Tuning a minibinder against a Clostridiaceae ACT domain

The surface this binder covers has two parts: one face of a target helix, carrying leucine, histidine, isoleucine and alanine, and the exposed edge of a neighbouring β-strand. The target is an ACT domain-containing protein from a Clostridiaceae bacterium. The 92-residue minibinder lays its first helix over this surface and pairs its fourth strand with that edge.

Target sequence: MAERYLLVSEDVCPAIFGKVVQAKKLLTLYKDKTQTEILNEVGISRSAFYKYKDKVFVYDRLPHSKVVSLYFVVEDFSGILHAIIGEIAKSKGNILTINQNVPQNGIADVIISIDTECMIENVDAVLKRISEINGVRRSEILNREME

Starting binder sequence: SRADDLLQDVASAVLEYMRLGAGFDAQARALRRVARRHGPDVSFRARRDGDVLYFVLVLDDPDEDTITTIIVVVDRARGQSTLHVFRRRRPR

Predicted starting complex, target first:
């Protein structure tokens, strides 16, 4: 039987939920401290911690999947594709797939799917830099709105 | 990272050999060379099923404690390729 969860903003939750999350985090970070010490530092009882520890979790990402598909039309030499992948990697985009058509007349179509959850900058900023690489003729986001 | 460097070289090699119209043996040799260039921690396998070519590169990176698998599927009949990238932490 699957458990049903609600996604709620922290500022409308009881304070005890924030303390539970904090205690779980500290237990992970400070392996040399006892559970009792950490619960005392956070200010929650053992009974309250156990009541909620498996029911309350931190949700750190946006509510929708952050997989985006990027479309590129590039001049057909390996340096440009190499540079595009490099820019995505520098921004901590996790490449999931690369789809390539056979190049024709020196032009290649490439679609790159990335998981943006851990990116350190906006996808639009990365695409702007990629669009400025000599030999990138077109760059765009195919699934900007997840409907 | 070593995985991103490998992916850059694999993707570039696949695109180049697709442009040249290369068959299975030529593409397999090129990707095996890429794997060897990235060190002994990279394994390589190649398989053909008709007009569909499969290449698998696995980087077992002890410094990052990760395993990265790149699966290349080349559909020669359609003139298309797909690279699938899987990254995971090494199991304990």
């Amino acid at each position: 039987m699957a458990e049903r969860y609600l996604l709620v903003s922290e500022d409308v939750c009881p304070a005890i939920f924030g303390k539970v999350v904090q205690a779980k985090k500290l237990l992970t970070l400070y392996k040399d401290k006892t559970q009792t010490e950490i619960l005392n530092e956070v200010g929650i009882s053992r009974s309250a911690f156990y009541k909620y520890k498996d029911k309350v979790f931190v949700y750190d990402r946006l509510p929708h999947s952050k997989v985006v598909s990027l479309y590129f039309v590039v001049e057909d030499f390996s340096g440009i594709l190499h540079a595009i992948i490099g820019e995505i990697a520098k921004s901590k985009g996790n490449i999931l797939t690369i789809n390539q058509n056979v190049p024709q007349n020196g032009i290649a179509d490439v679609i790159i799917s990335i998981d943006t959850e851990c990116m350190i900058e906006n996808v639009d900023a990365v695409l702007k830099r990629i669009s400025e690489i000599n030999g990138v003729r077109r760059s765009e986001i195919l699934n900007r709105e997840m409907e | 990272s070593r995985a991103d460097d490998l992916l850059q070289d694999v993707a570039s090699a696949v695109l180049e050999y697709m442009r040249l119209g290369a068959g299975f043996d030529a593409q397999a040799r090129a990707l095996r060379r890429v794997a060897r260039r990235h060190g002994p921690d990279v394994s390589f396998r190649a398989r053909r099923d008709g007009d569909v070519l499969y290449f698998v590169l696995v980087l077992d990176d002890p410094d990052e404690d990760t395993i990265t698998t790149i699966i290349v599927v080349v559909d020669r009949a359609r003139g298309q390729s797909t690279l699938h990238v899987f990254r995971r932490r090494r199991p304990r």

All structures and outcomes here are computed rather than measured, and real binding may differ. Each mutant is compared with the parent sequence, meaning the best design so far.

1. The complex bearing M18F + S81R is likely far looser than the parent's. In the binder's first helix, Met18 rests on target Asn101 and Val102, whereas Phe18 reaches only Val102. On the pairing strand, Arg81 keeps serine's hydrogen bonds to target Gln100 and adds packing, but binder Leu15 loses target Pro103. The extra bulk may disturb the surrounding fit.

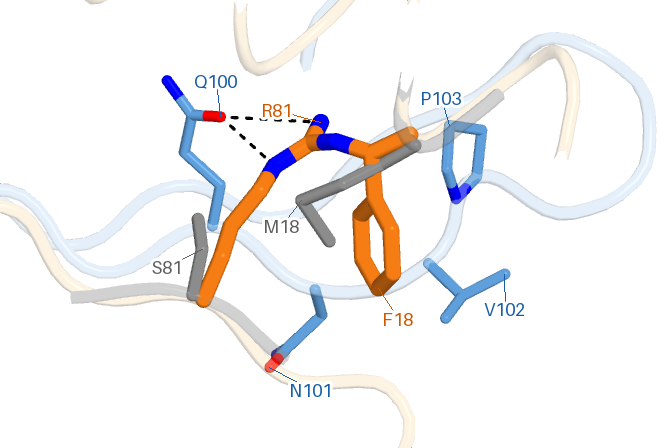
M18F and S81R near target Gln100 to Pro103, with old side chains gray, new ones orange and target residues blue. Throughout, dashed lines are the polar contacts of just the one model drawn; only those that persist from model to model count as bonds in the text.

2. For A11Y + Q80E + L83A, the predicted verdict is a large loss. No reliable pose emerges. In the parent, binder Ala11 grazes target Leu81, Ile85, Ile98 and Gln100, Gln80 hydrogen-bonds to target Asn101, and Leu83 packs against target Ile98. Tyrosine could crowd this space while alanine leaves a hollow.

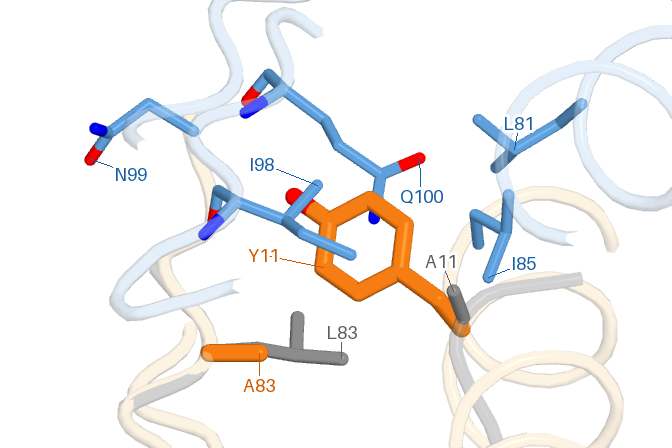
A11Y and L83A laid onto the parent's pose, near target Leu81, Ile85, Ile98 and Gln100.

3. The D9N + V14F + L15Q mutant is predicted to underperform the parent. All three replacements lie in the first helix. Asn9 still brushes target His82, while Phe14 gives up valine's faint touch on target Gln100. Leu15 covers target Leu81, Gln100 and Pro103, but Gln15 keeps only Leu81, suggesting that a polar amide fills this site poorly.

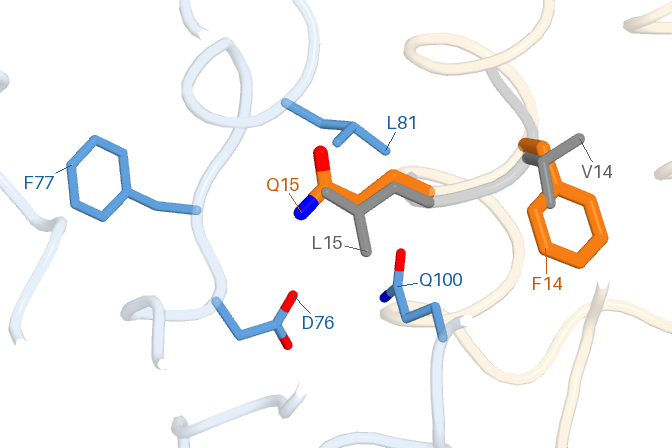
L15Q and V14F near target Phe77, Leu81 and Gln100, with the old binder laid onto the new pose.

4. The D4Y + S12V mutant is a stronger predicted binder than the parent. Asp4, near the start of the helix, meets only target Ala89. Tyr4 also lies against Ile95 and hydrogen-bonds to the backbone of Gly93 and Ile95. Val12 turns serine's glancing contacts with target Ser78 and His82 into packing. Binder Leu15 and Arg19 gain target Phe77, although Arg19's salt bridge to target Asp76 disappears. Broader nonpolar contact plausibly explains the gain, and both replacements enter the parent sequence.

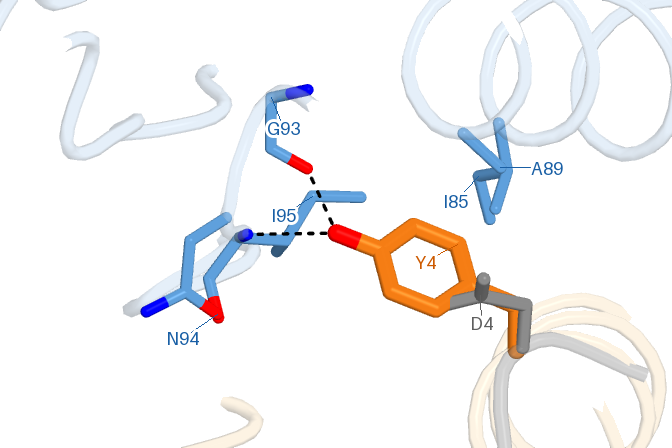
D4Y beside target Ala89, Gly93 and Ile95.

5. With Y4F + A11I, the complex is likely much looser than the parent's. Phe4 packs against target Ile85, Ala89 and Ile95 but lacks tyrosine's hydrogen bonds. Ile11 presses on target Ile85 and Ile98, which alanine only skims. The pose shifts, and binder Leu15 and Arg19 leave target Phe77, as though the larger residue 11 were wedging the helix away.

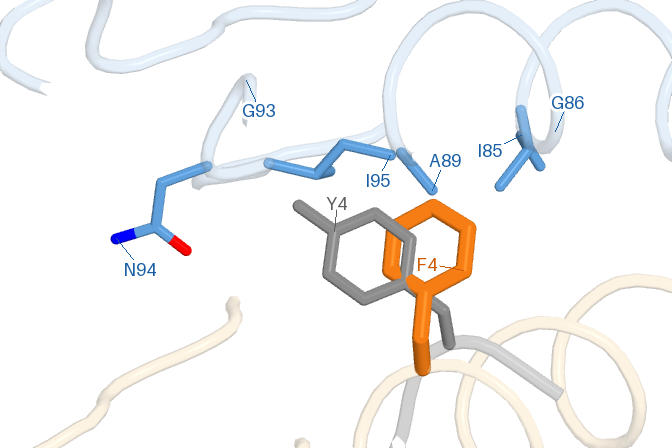
Y4F near target Ile85, Ala89, Gly93 and Ile95.

6. For L7V + Q80I, the computed verdict is a large loss. Binder Leu7 reaches from the helix to target Ile95 and Ile98, and the shorter valine scarcely meets either. Ile80 cannot make glutamine's hydrogen bond to target Asn101. Weaker packing, the missing bond or both could be responsible.

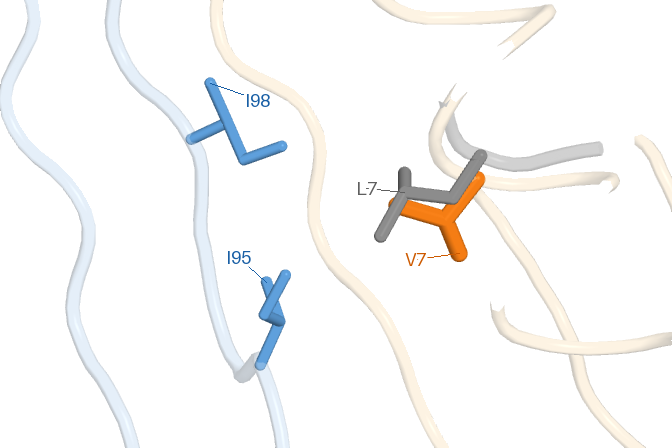
L7V opposite target Ile95 and Ile98.

7. Predicted binding of Y4D + S81Y falls far below the parent's. Restoring Asp4 leaves that position touching only target Ala89. Tyr81 retains the hydrogen bonds to target Gln100 and adds packing, yet the pose moves, binder Leu7 loses target Ile98, and binder Gln80 switches from target Asn101 to Asn99. Position 81 may lack room for a ring.

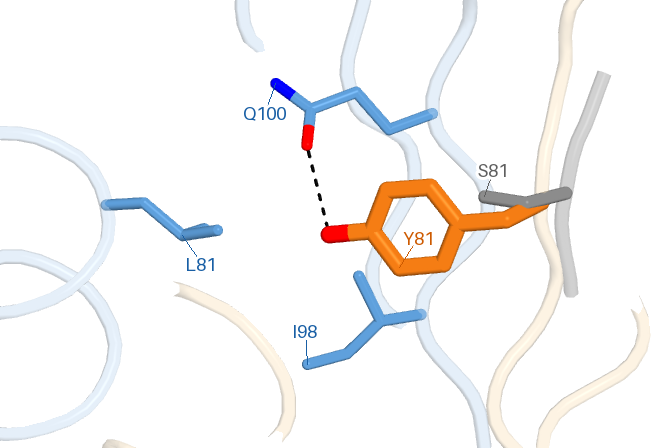
S81Y near target Leu81, Ile98 and Gln100.

8. The D9A + E16L mutant is predicted to bind about as well as the parent. Binder Asp9 only skirts target His82, and Glu16 lies against target Phe77. Neither replacement keeps a steady contact, so these helix positions appear to contribute little.

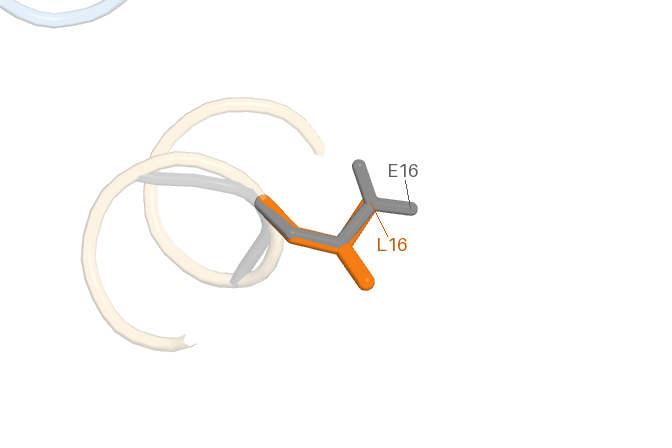
E16L, with the old binder laid onto the new pose and no target residue close enough to draw.

9. The complex bearing Y4R + Q80L + S81R is likely far looser than the parent's. The binder has no dependable placement, so new contacts cannot be assessed. The replacements remove the ring that covers target Ala89 and Ile95 and the amide that bonds to Asn101, while putting a long, charged side chain beside Gln100.

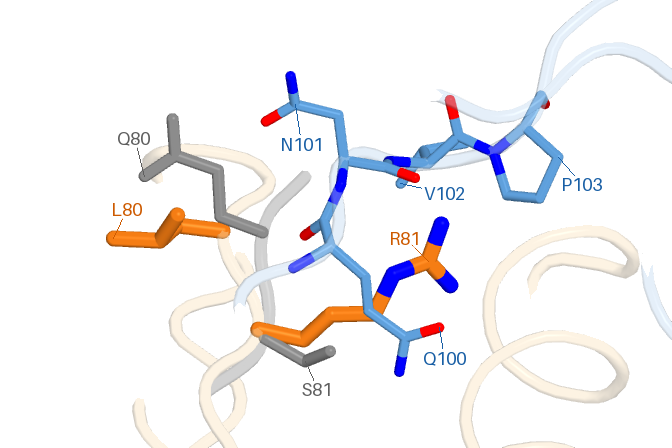
S81R and Q80L laid onto the parent's pose, beside target Gln100 to Pro103.

10. For Y4F + M18D, the predicted verdict is neutral. Phe4 preserves the packing on target Ala89 and Ile95, and Asp18 meets target Val102 as methionine does. Tyrosine's hydrogen bonds therefore seem dispensable in this setting, which points toward A11I as the likelier problem in mutant 5.

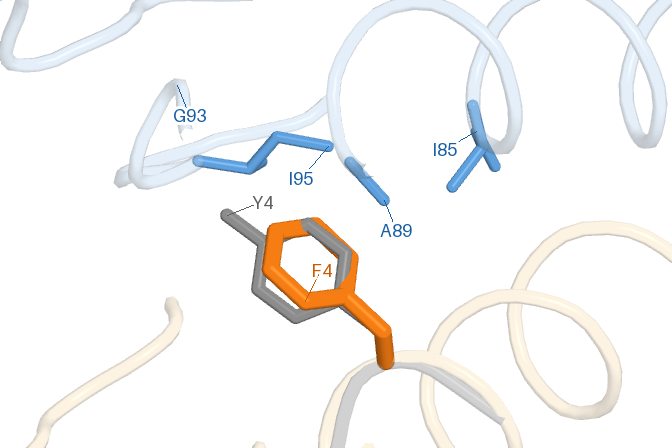
Y4F near target Ala89, Gly93 and Ile95, with the old binder laid onto the new pose.

11. The Y17Q + Q27H + D65G mutant is predicted to outperform the parent. These positions, in the binder's first helix, second helix and third strand, make no steady target contact before or after. Binder Met18 regains target Asn101, but the contacts do not otherwise explain the improvement. All three replacements join the parent sequence.

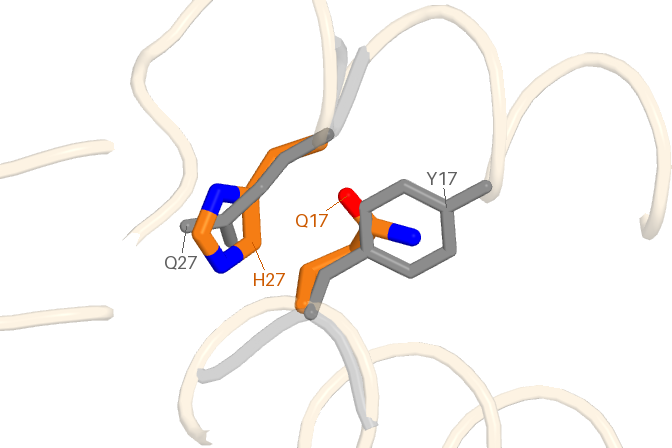
Y17Q and Q27H, with the old binder laid onto the new pose and no target residue close enough to draw.

12. The L15M + H84I mutant is a much weaker predicted binder than the parent. Met15 keeps leucine's contacts with target Gln100 and Pro103 but loses Phe77. On the pairing strand, Ile84 only grazes target Leu96 and Thr97, as histidine does, and binder Val85 loses target Ile95. Leucine's branched shape may suit the Phe77 site better than flexible methionine.

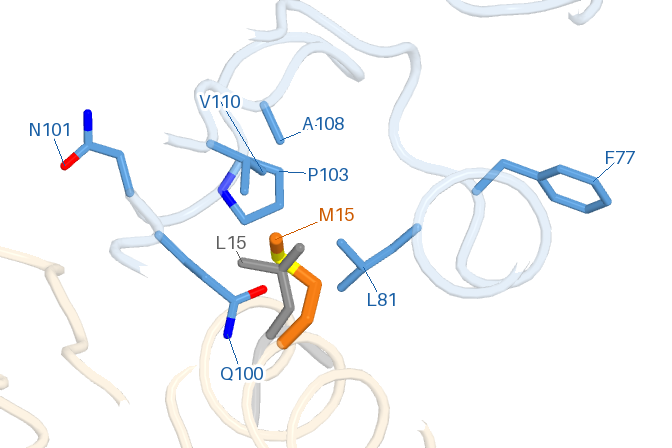
L15M among target Phe77, Leu81, Gln100 and Pro103.

13. With V52I + L83F, the complex is likely far looser than the parent's. Position 52, in the binder's second strand, stays clear of the target. Phe83 keeps leucine's backbone pairing and packing with target Ile98 and also reaches Gln100. However, the pose shifts and binder Val85 stops packing on target Leu96, so the ring may be too large.

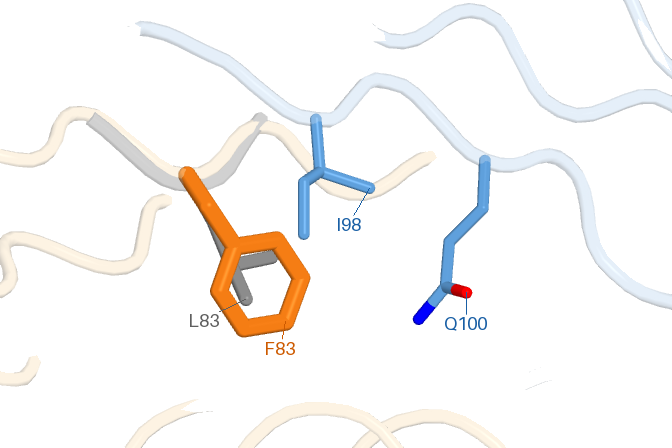
L83F beside target Ile98 and Gln100.

14. For Y4L + A11L + G79Y, the computed verdict is a large loss. Leu4 retains only target Ala89, dropping Ile95 and the hydrogen bonds. Leu11 packs on target Leu81 and Ile98, and Tyr79 adds packing to glycine's backbone bond with target Val102. The binder shifts, again suggesting that enlarging small interface residues displaces it.

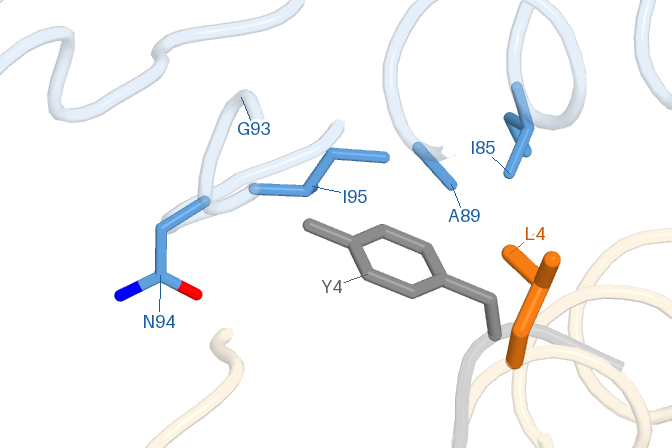
Y4L near target Ala89, Gly93 and Ile95.

15. Modelled binding of L7W + V12Y falls far short of the parent's. No trustworthy pose results. Binder Leu7 already packs against target Ile95 and Ile98, and Val12 against target Ser78 and His82, so two large rings probably overfill the helix's contact face.

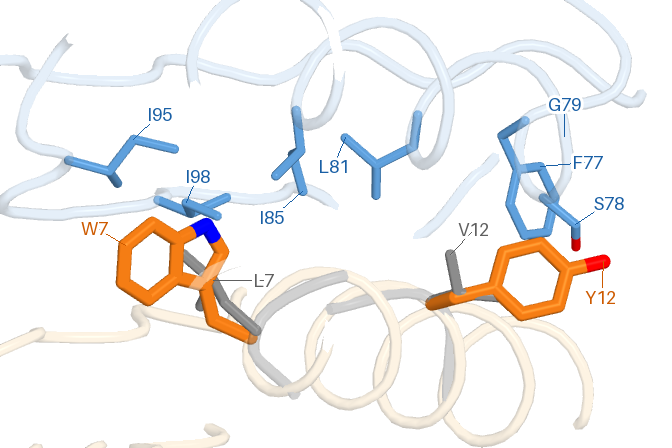
L7W and V12Y laid onto the parent's pose, near target Ser78, Leu81, Ile95 and Ile98.

16. The L7P + R88L mutant is expected to bind much more weakly than the parent. Neither residue at binder position 88 holds a steady target contact. Pro7 loses target Ile95 and hardly reaches Ile98, the pose moves, and neighbouring Tyr4 and Gln8 lose hydrogen bonds to the target backbone. Proline lacks a backbone NH and may distort the helix.

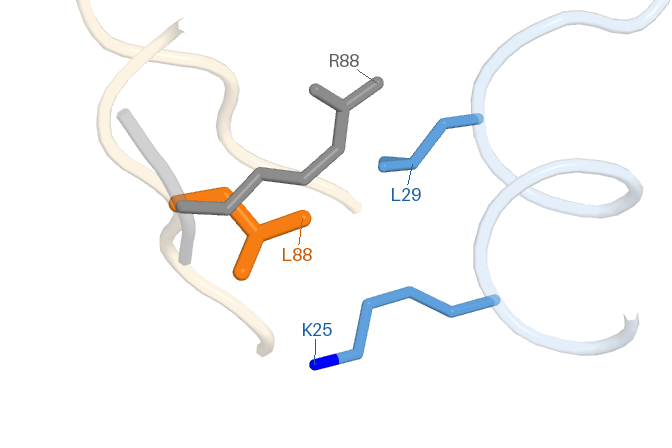
R88L with target Lys25 and Leu29, the old binder laid onto the new pose.

17. The complex bearing V56W + G79N + F86V is likely looser than the parent's. Binder strand positions 56 and 86 have no steady target contacts either way. Asn79 keeps glycine's backbone bond to target Val102 and adds packing, yet the pose shifts. The cause could be the loss of glycine's flexibility or a change within the binder's own sheet.

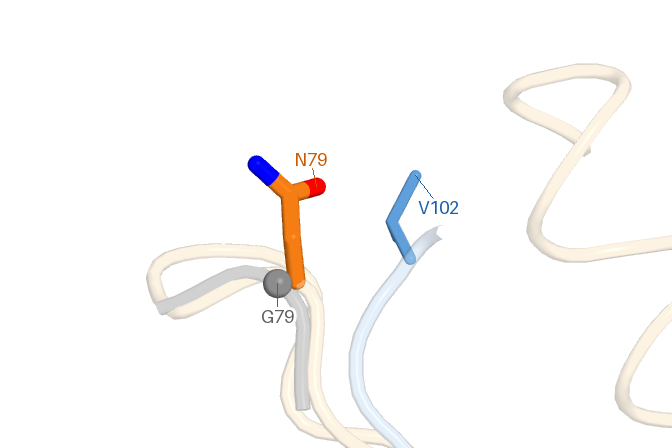
G79N beside target Val102.

18. For E16Y + R19E + L83I, the predicted verdict is neutral. Tyr16 meets target Phe77 as glutamate does. Glu19 keeps arginine's packing on target Phe77 and Pro103 and adds a hydrogen bond to the Gly106 backbone, so positive charge seems unnecessary there. Ile83 preserves both contacts with target Ile98, consistent with a site suited to a medium-sized aliphatic residue.

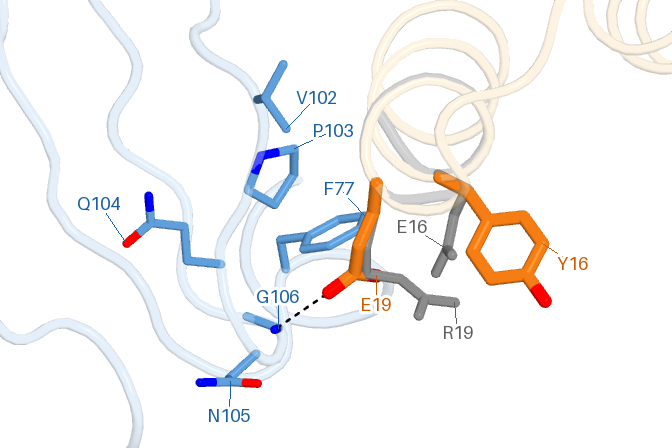
R19E and E16Y near target Phe77, Pro103 and Gly106, with the old binder laid onto the new pose.

19. The L15M + T82M mutant is predicted to underperform the parent. Met15 retains target Gln100 but loses Phe77 and Pro103. On the pairing strand, Met82 trades threonine's hydrogen bond to target Asn99 for packing. Both Met15 mutants lose Phe77, although neither isolates that replacement.

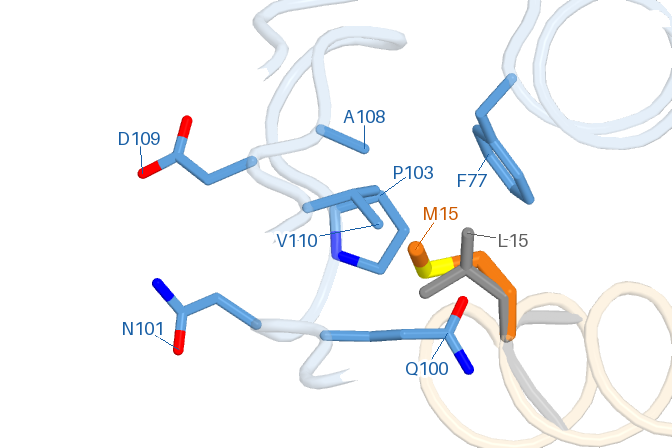
L15M near target Phe77, Gln100 and Pro103, with the old binder laid onto the new pose.

The best design overall is mutant 11, which carries D4Y + S12V + Y17Q + Q27H + D65G. It is predicted to bind better than the starting design, and its interface is modelled with confidence.

Final binder sequence: SRAYDLLQDVAVAVLEQMRLGAGFDAHARALRRVARRHGPDVSFRARRDGDVLYFVLVLDDPDEGTITTIIVVVDRARGQSTLHVFRRRRPR

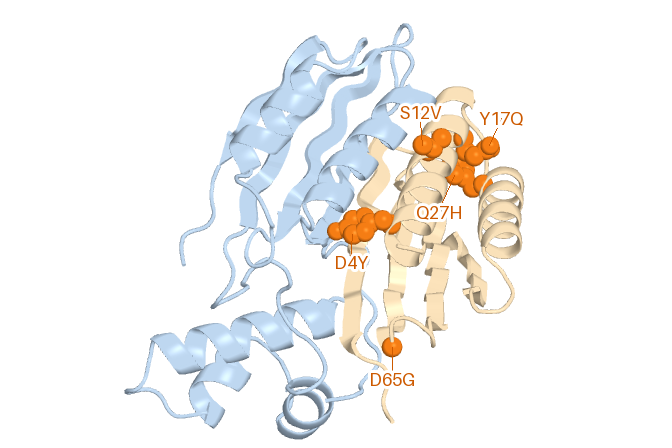
The final complex, with the target pale blue, the binder pale orange and side chains that differ from the start as orange spheres.

Because the replacements come in groups, preferences at single positions remain inferences. On the binder's first helix, the predictions favor an aromatic ring at position 4 over target Ala89 and Ile95, Leu7 against Ile95 and Ile98, Val12 against Ser78 and His82, and Leu15 spanning Phe77, Gln100 and Pro103. Binder Gln8, never varied, hydrogen-bonds to target His82. Positions 9, 16, 18 and 19 tolerate some substitution.

Along the pairing strand, the predictions favor keeping the backbone bonds from binder Gly79, Ser81, Leu83 and Val85 to target Val102, Gln100, Ile98 and Leu96, respectively. Position 83 suits leucine or isoleucine, while polar Gln80 and Thr82 provide hydrogen bonds to target Asn101 and Asn99.

The main thing to avoid is added bulk at binder Ala11, Gly79 and Ser81, since every mutant enlarging one of them fares worse, even when it gains contacts. The predictions also disfavor a ring at position 83, a marked size change or proline at position 7, and methionine or glutamine at position 15.